# Editing an antibody Fv against a DUF1540 protein

The starting design is an antibody Fv modelled against a DUF1540 domain-containing protein from Aminipila, on a site made largely of loops.

Target sequence: MPALQCTVVPCSYNEKGCCCRPSIQVKGQTAHVSTDTACQSFAEKTQNQMISGVQYHSPNQSLSVDCDAHRCVYNKDQKCSAESVAINYGYSGTECSSFKQS

Starting design: VH: QVQLVQSGAEVKKPGASVKVSCKAFGYTFTSGNMHWVRQAPGQGLEWVGWIRIVLDETRYAQKFQGRVTMTRDTSISTAYMELSRLRSDDTAVYYCARPSRETRHGLDSWGQGTMVTVSS VL: DIQMTQSPSSVSASVGDRVTIACQASQYIEDYLNWYQQRPGKAPQLLIYKASTLHSGVPSRFSGSGSGTDFTLTINSLQPEDFATYYCQQTFSKRYTFGGGTKLEIK

The predicted pose of the binder on its target:
Amino acid sequence: MPALQCTVVPCSYNEKGCCCRPSIQVKGQTAHVSTDTACQSFAEKTQNQMISGVQYHSPNQSLSVDCDAHRCVYNKDQKCSAESVAINYGYSGTECSSFKQS
Amino acid sequence: QVQLVQSGAEVKKPGASVKVSCKAFGYTFTSGNMHWVRQAPGQGLEWVGWIRIVLDETRYAQKFQGRVTMTRDTSISTAYMELSRLRSDDTAVYYCARPSRETRHGLDSWGQGTMVTVSS
Amino acid sequence: DIQMTQSPSSVSASVGDRVTIACQASQYIEDYLNWYQQRPGKAPQLLIYKASTLHSGVPSRFSGSGSGTDFTLTINSLQPEDFATYYCQQTFSKRYTFGGGTKLEIK
Repeated sequence: MPALQCTVVPCSYNEKGCCCRPSIQVKGQTAHVSTDTACQSFAEKTQNQMISGVQYHSPNQSLSVDCDAHRCVYNKDQKCSAESVAINYGYSGTECSSFKQS
Repeated sequence: QVQLVQSGAEVKKPGASVKVSCKAFGYTFTSGNMHWVRQAPGQGLEWVGWIRIVLDETRYAQKFQGRVTMTRDTSISTAYMELSRLRSDDTAVYYCARPSRETRHGLDSWGQGTMVTVSS
Repeated sequence: DIQMTQSPSSVSASVGDRVTIACQASQYIEDYLNWYQQRPGKAPQLLIYKASTLHSGVPSRFSGSGSGTDFTLTINSLQPEDFATYYCQQTFSKRYTFGGGTKLEIK
């Protein structure tokens, strides 16, 4: 499971650069560069998350990354095989900054 | 340099639709988002939405949800905004604008604006 | 949606004055705050992004500060070309919002 760094502070699952989800989905089926990818598990912070009791509330330093970016060198059978993954909130939105095209 | 060139002014009747185009020059069109921002005469800026070009993903301001559609044609580097069921209070200048990687989310390139007038 | 409240709605000042414009977010937005200048009849232009970073080509008399919910734009030594309307904008949410604007007028 990759180590995760996530700078997406607006995400309800972000805690101190970690993700509280046990797994994330990365969308990038047509990606050629990192800005063509997105974290599909991103959820905006809302007051309802605090009221409803967040399902995932323990931050993980490593987690499962499911990914459809088939051009990424780290994609093995729609799973990320990288040692570490960085998710950033870039100018197009969320992105996997560890994406590397083969 | 980055340049955004919009379609010309439109005059529409209430209930009609308008489709504004924004042709991009000077950068890789697929590498980012295109935003639409409107401004009614004498009023402030109002964000309408964005389209993430490569993913064909959109996000609209809540007040426009159900009335606005943002699309693009990557073969001609052109983004579109269509607003339906027009009302007189939709009279505004409509801008396309984009961020660069440097500015993160700051809209550092703007089209010239398209005046849309809705009158009976 | 995140509401952005600008104050004042207008300000009168003279060339050479120092002006501050406030912008307040309805929730925490970290530094996801931009400032724009709009001269009459023109498209807006980006002044500041990431709350305090000057965009390329923006004069150093402009500065931005703040984090979280409270932000300011400061213009030192006003010039004639600075008489315009200024807007803040949050980008913390995927649904961006602008402040209502502050019109800076010559006294």

Residues are numbered sequentially along each chain, and those without a heavy-chain or light-chain label belong to the target. Nothing here has been made or assayed; all structures and binding effects are predictions.

Both chains meet the target segment from Y89 to T94. Heavy-chain N33 and R52 lie against S92, and the arginine hydrogen-bonds to the backbone of T35, T37, S92 and T94. Heavy-chain R101 and H105 rest on Y91. Light-chain F92 covers V9 and P10, while light-chain K94 lies along F42 and E44.

## Step 1: heavy-chain N33L, R52K and R101P

When these edits enter the starting design, predicted binding improves. Heavy-chain L33, in CDR-H1, still touches S92 but cannot form the asparagine's hydrogen bond. Heavy-chain K52, in CDR-H2, keeps the arginine's backbone partners, and heavy-chain P101, in CDR-H3, stays on Y91. Heavy-chain R104 and H105 settle against G90, although some contacts with Y91 and P10 disappear. Proline may steady the loop, but no edit is isolated here. All three are carried forward.

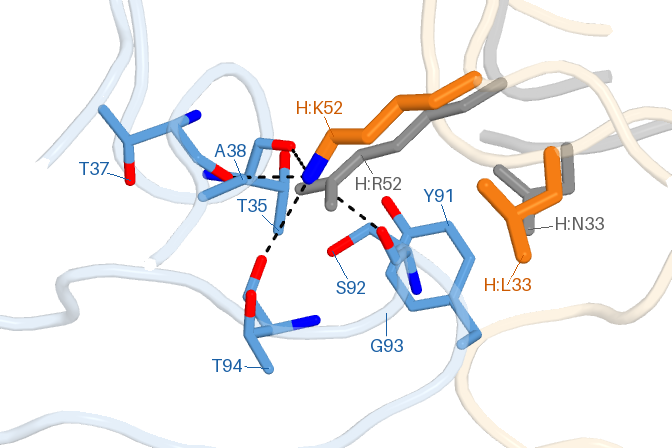
Heavy-chain R52K and N33L near target T35, T37, S92 and T94, with old side chains gray, new ones orange and target residues blue. Only one of the repeated predictions is pictured each time, with dashes for its possible hydrogen bonds; only those that persist from model to model count as bonds in the text.

## Step 2: heavy-chain L33N and K52R

The modelled grip of this variant loosens relative to the best design so far. Heavy-chain N33 recovers its hydrogen bond to the S92 backbone, but heavy-chain R52 lacks the lysine's bond there, and the packing on G90 is lost. With the proline in place, leucine and lysine are therefore preferred as a pair, and both stay.

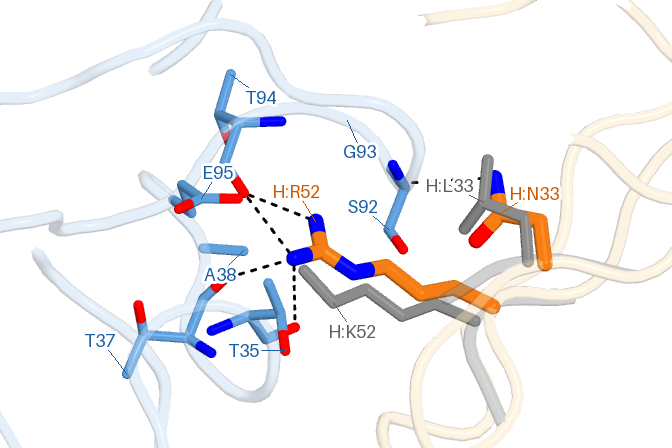
Heavy-chain K52R and L33N near target T35, T37, S92 and T94.

## Step 3: heavy-chain S100M, P101M and R104S

These CDR-H3 edits bring a large predicted loss in complex formation. Beforehand, heavy-chain S100 grazes Y91, heavy-chain P101 rests on it, and heavy-chain R104 lies against G90 while pairing backbones with Y91. The variant cannot be placed reliably, so its contacts are unknown. An altered loop shape is one possible cause. The edits are dropped.

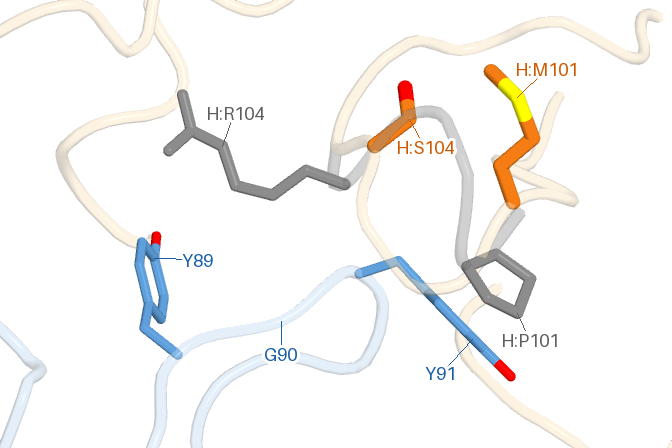
Heavy-chain R104S and P101M beside target Y89, G90 and Y91.

## Step 4: heavy-chain L55R and H105Y

With these edits, the binder is expected to hold the target far less firmly. Heavy-chain L55 had touched K27, while heavy-chain H105 had contacted Y89 and hydrogen-bonded to the G90 backbone. No dependable binding arrangement remains. Arginine may repel K27, or tyrosine may be too large for the histidine's place. Neither is kept.

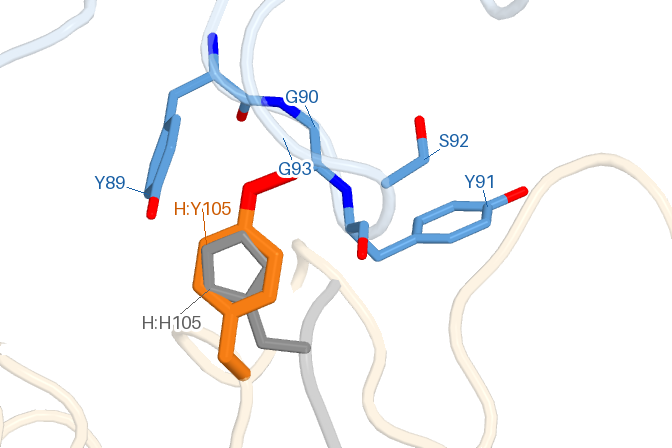
Heavy-chain H105Y beside the target segment from Y89 to G93.

## Step 5: heavy-chain K52R and P101D

For this pair, predicted binding is far lower. The position of the Fv becomes uncertain, leaving only the old contacts to reason from. Aspartate puts a charge where proline met the Y91 ring, and arginine may fit the backbone around S92 less neatly than lysine. Both edits are discarded.

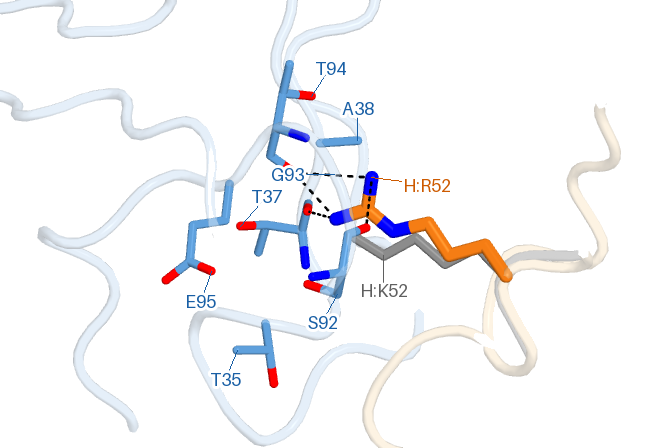
Heavy-chain K52R among target T35, T37, S92 and T94.

## Step 6: heavy-chain R104Y and light-chain F92V

The computed result is a loss of binding relative to the best design so far. Heavy-chain Y104 only brushes Y91, giving up the backbone pairing and the contact with G90. In CDR-L3, the smaller light-chain V92 keeps P10 and its backbone bond to Y89 but no longer reaches V9. Either loss could matter, and the pair is set aside.

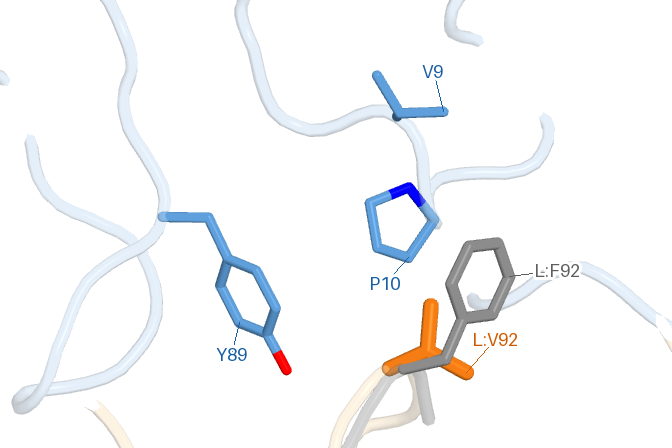
Light-chain F92V beside target V9, P10 and Y89.

## Step 7: heavy-chain L55Y and R104Y, light-chain E30L

When these edits are introduced, predicted binding weakens greatly. Light-chain L30, in CDR-L1, makes a fuller contact with V9 than the glutamate did, and heavy-chain Y55 stays on K27. However, heavy-chain Y104 again loses the backbone pairing with Y91, the Fv shifts, and heavy-chain K52 lets go of T94. A local nonpolar gain apparently cannot offset these disturbances, and the edits are dropped.

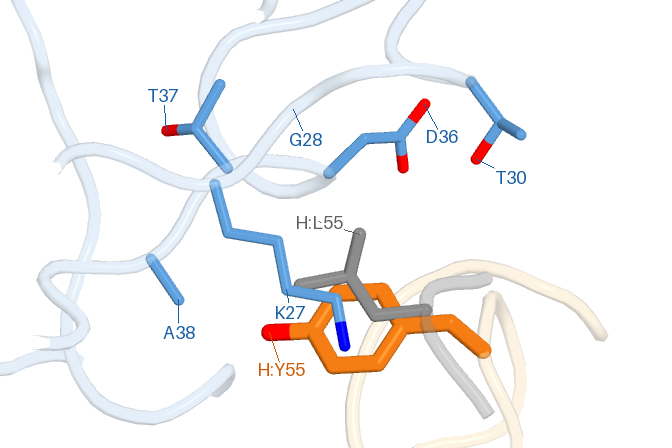
Heavy-chain L55Y near target K27, D36 and T37.

## Step 8: light-chain F92Y and K94L

The modelled grip of this variant neither tightens nor loosens appreciably. Light-chain Y92 keeps V9 but loses P10 and the bond to Y89. Light-chain L94 gives up the lysine's hydrogen bond to the F42 backbone and moves its side-chain contact from E44 to Y89. Gains and losses may cancel, and neither edit is retained.

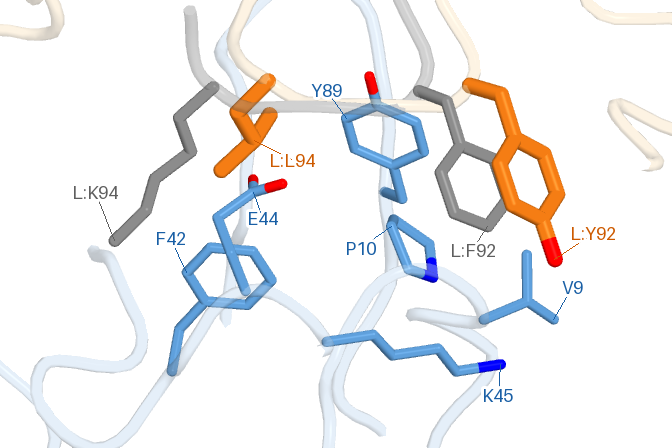
Light-chain K94L and F92Y near target V9, P10, F42, E44 and Y89.

## Step 9: heavy-chain E57M, light-chain T91F and K94F

These edits make little predicted difference to complex formation. Heavy-chain M57 rests on A38, which the glutamate hardly reached. Light-chain F91 preserves a bond to Y89 made through its backbone. Light-chain F94 loses the hydrogen bond to F42 but spreads onto Y89, G93 and T94, while contacts with G90 and P10 lapse elsewhere. Broader contact need not mean better predicted binding, and the design stays as it was.

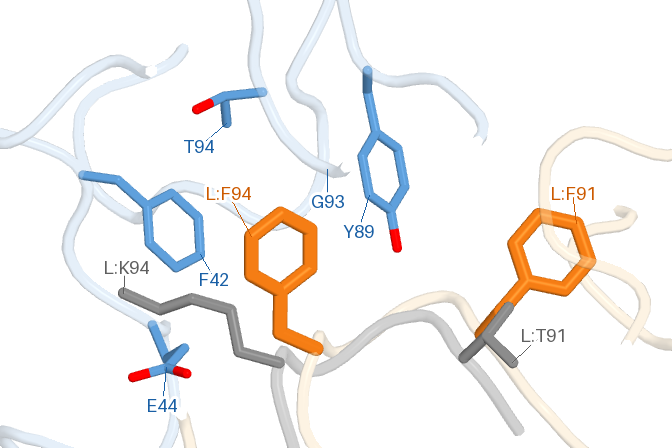
Light-chain K94F and T91F near target F42, E44, Y89, G93 and T94.

## Step 10: light-chain S93F

With this edit, the binder is expected to hold the target about as firmly. The serine's hydrogen bond to E44 gives way to a ring lying against E44 and K45, apparently an even exchange. Serine stays.

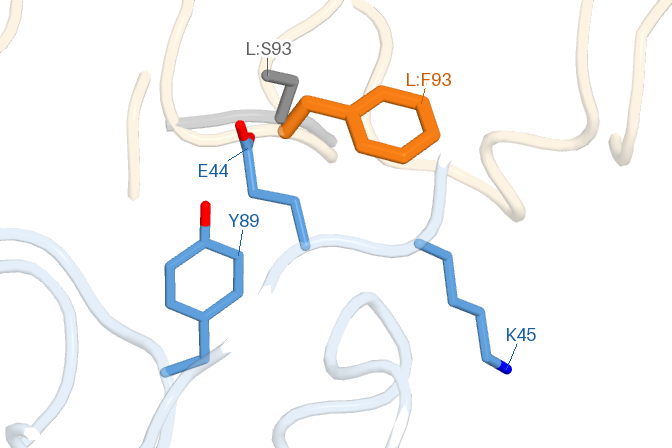
Light-chain S93F beside target E44 and K45.

## Step 11: light-chain T53S and K94M

For this pair, predicted binding is higher. Light-chain M94 loses the hydrogen bond to F42 but nestles among F42, Y89 and G93, keeping its backbone bond to E44. Flexible methionine may suit these rings particularly well, since the leucine and phenylalanine variants brought no gain. Light-chain position 53, in CDR-L2, has no lasting target contact before or after, though its contribution cannot be excluded. Both edits are carried forward.

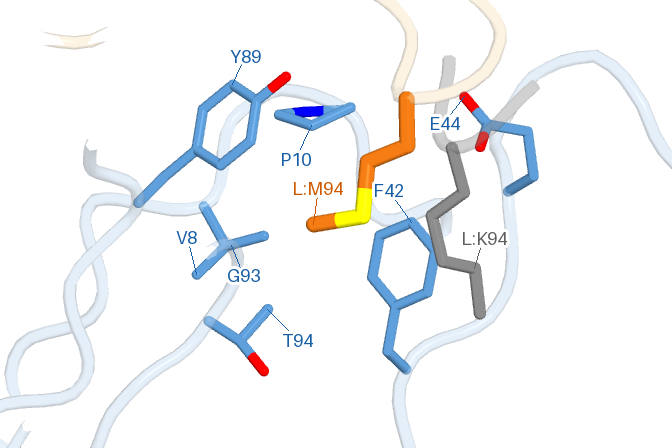
Light-chain K94M among target F42, E44, Y89 and G93.

## Step 12: heavy-chain V54A

The computed result is rough parity with the best design so far. Alanine touches D36 as valine did, and heavy-chain L55 joins it there, suggesting that the valine's extra bulk matters little. The edit is not adopted.

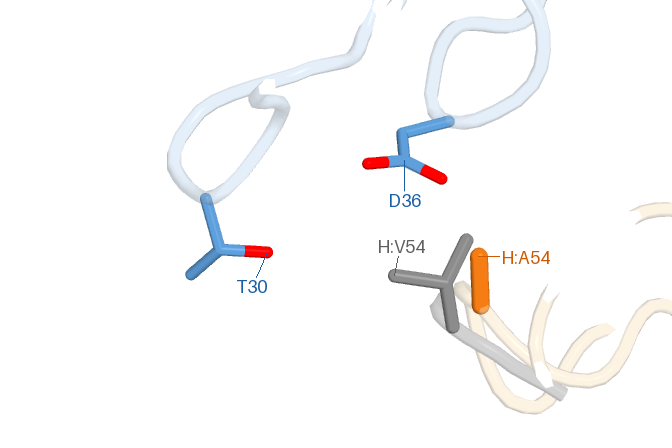
Heavy-chain V54A beside target T30 and D36.

## Step 13: heavy-chain K52Y and L55I, light-chain E30Y

When these edits are introduced, predicted binding weakens sharply, and no trustworthy complex emerges. Tyrosine is unlikely to replace the hydrogen bonds from heavy-chain K52 to the target backbone. That is a plausible cause, but the accompanying edits beside K27 and V9 may also contribute. None is kept.

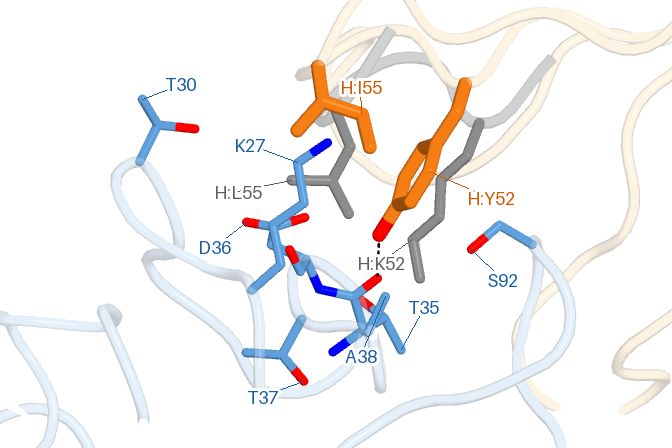
Heavy-chain K52Y and L55I near target K27, T35, T37 and S92.

## Step 14: heavy-chain V54S and S100K

The modelled grip of this variant is essentially unchanged. Heavy-chain S54 maintains the contact with D36, and heavy-chain K100 only skims Y91, like the serine before it. Both positions seem tolerant, and the design is left as it was.

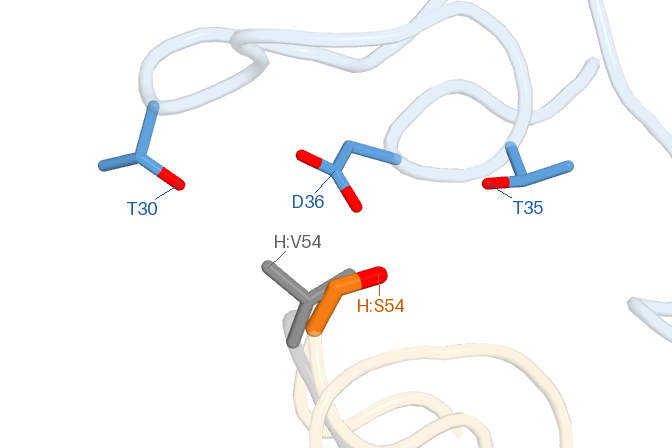
Heavy-chain V54S beside target T30, T35 and D36.

## Step 15: light-chain Y96R

This edit brings a predicted gain in complex formation. The old CDR-L3 tyrosine scarcely reaches Y89, whereas the long, flexible arginine hydrogen-bonds to it. The backbones of light-chain F92 and S93 also gain bonds to Y89, suggesting a better-seated loop. Made alone, this edit earns the credit and is kept.

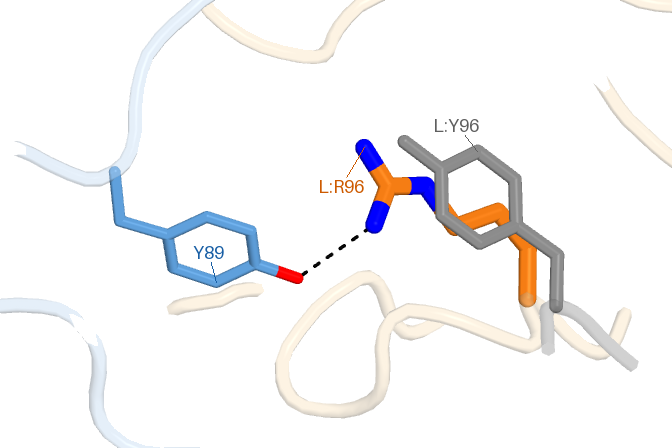
Light-chain Y96R beside target Y89.

## The resulting design

The best design overall carries heavy-chain N33L, R52K and R101P with light-chain T53S, K94M and Y96R. It is predicted to bind far better than the start, with a confidently modelled interface.

Final design: VH: QVQLVQSGAEVKKPGASVKVSCKAFGYTFTSGLMHWVRQAPGQGLEWVGWIKIVLDETRYAQKFQGRVTMTRDTSISTAYMELSRLRSDDTAVYYCARPSPETRHGLDSWGQGTMVTVSS VL: DIQMTQSPSSVSASVGDRVTIACQASQYIEDYLNWYQQRPGKAPQLLIYKASSLHSGVPSRFSGSGSGTDFTLTINSLQPEDFATYYCQQTFSMRRTFGGGTKLEIK

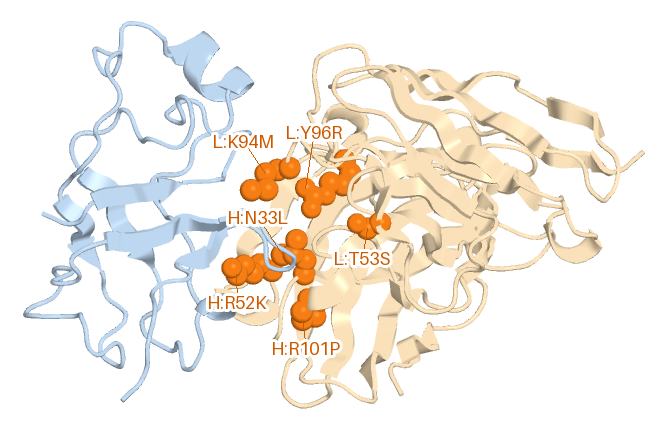
The final complex, with the target pale blue, the binder pale orange and side chains that differ from the start as orange spheres.

## What this target wants from a binder

The predictions favor hydrogen bonds to the target's backbone and close contact around Y89. On the heavy chain, they favor lysine at 52, bridging T35, T37, S92 and T94, paired with leucine at 33. Heavy-chain P101, R104 and H105 hold the stretch from Y89 to Y91. On the light chain, they favor an aromatic ring at 92 against V9, methionine at 94 between F42 and Y89, and arginine at 96 reaching Y89.

Heavy-chain 54 and light-chain 93 accept the replacements tried without predicted benefit. The edits to avoid are a bulky ring at heavy-chain 52 and replacement of heavy-chain L55, P101, R104 or H105, although each was examined only alongside other edits.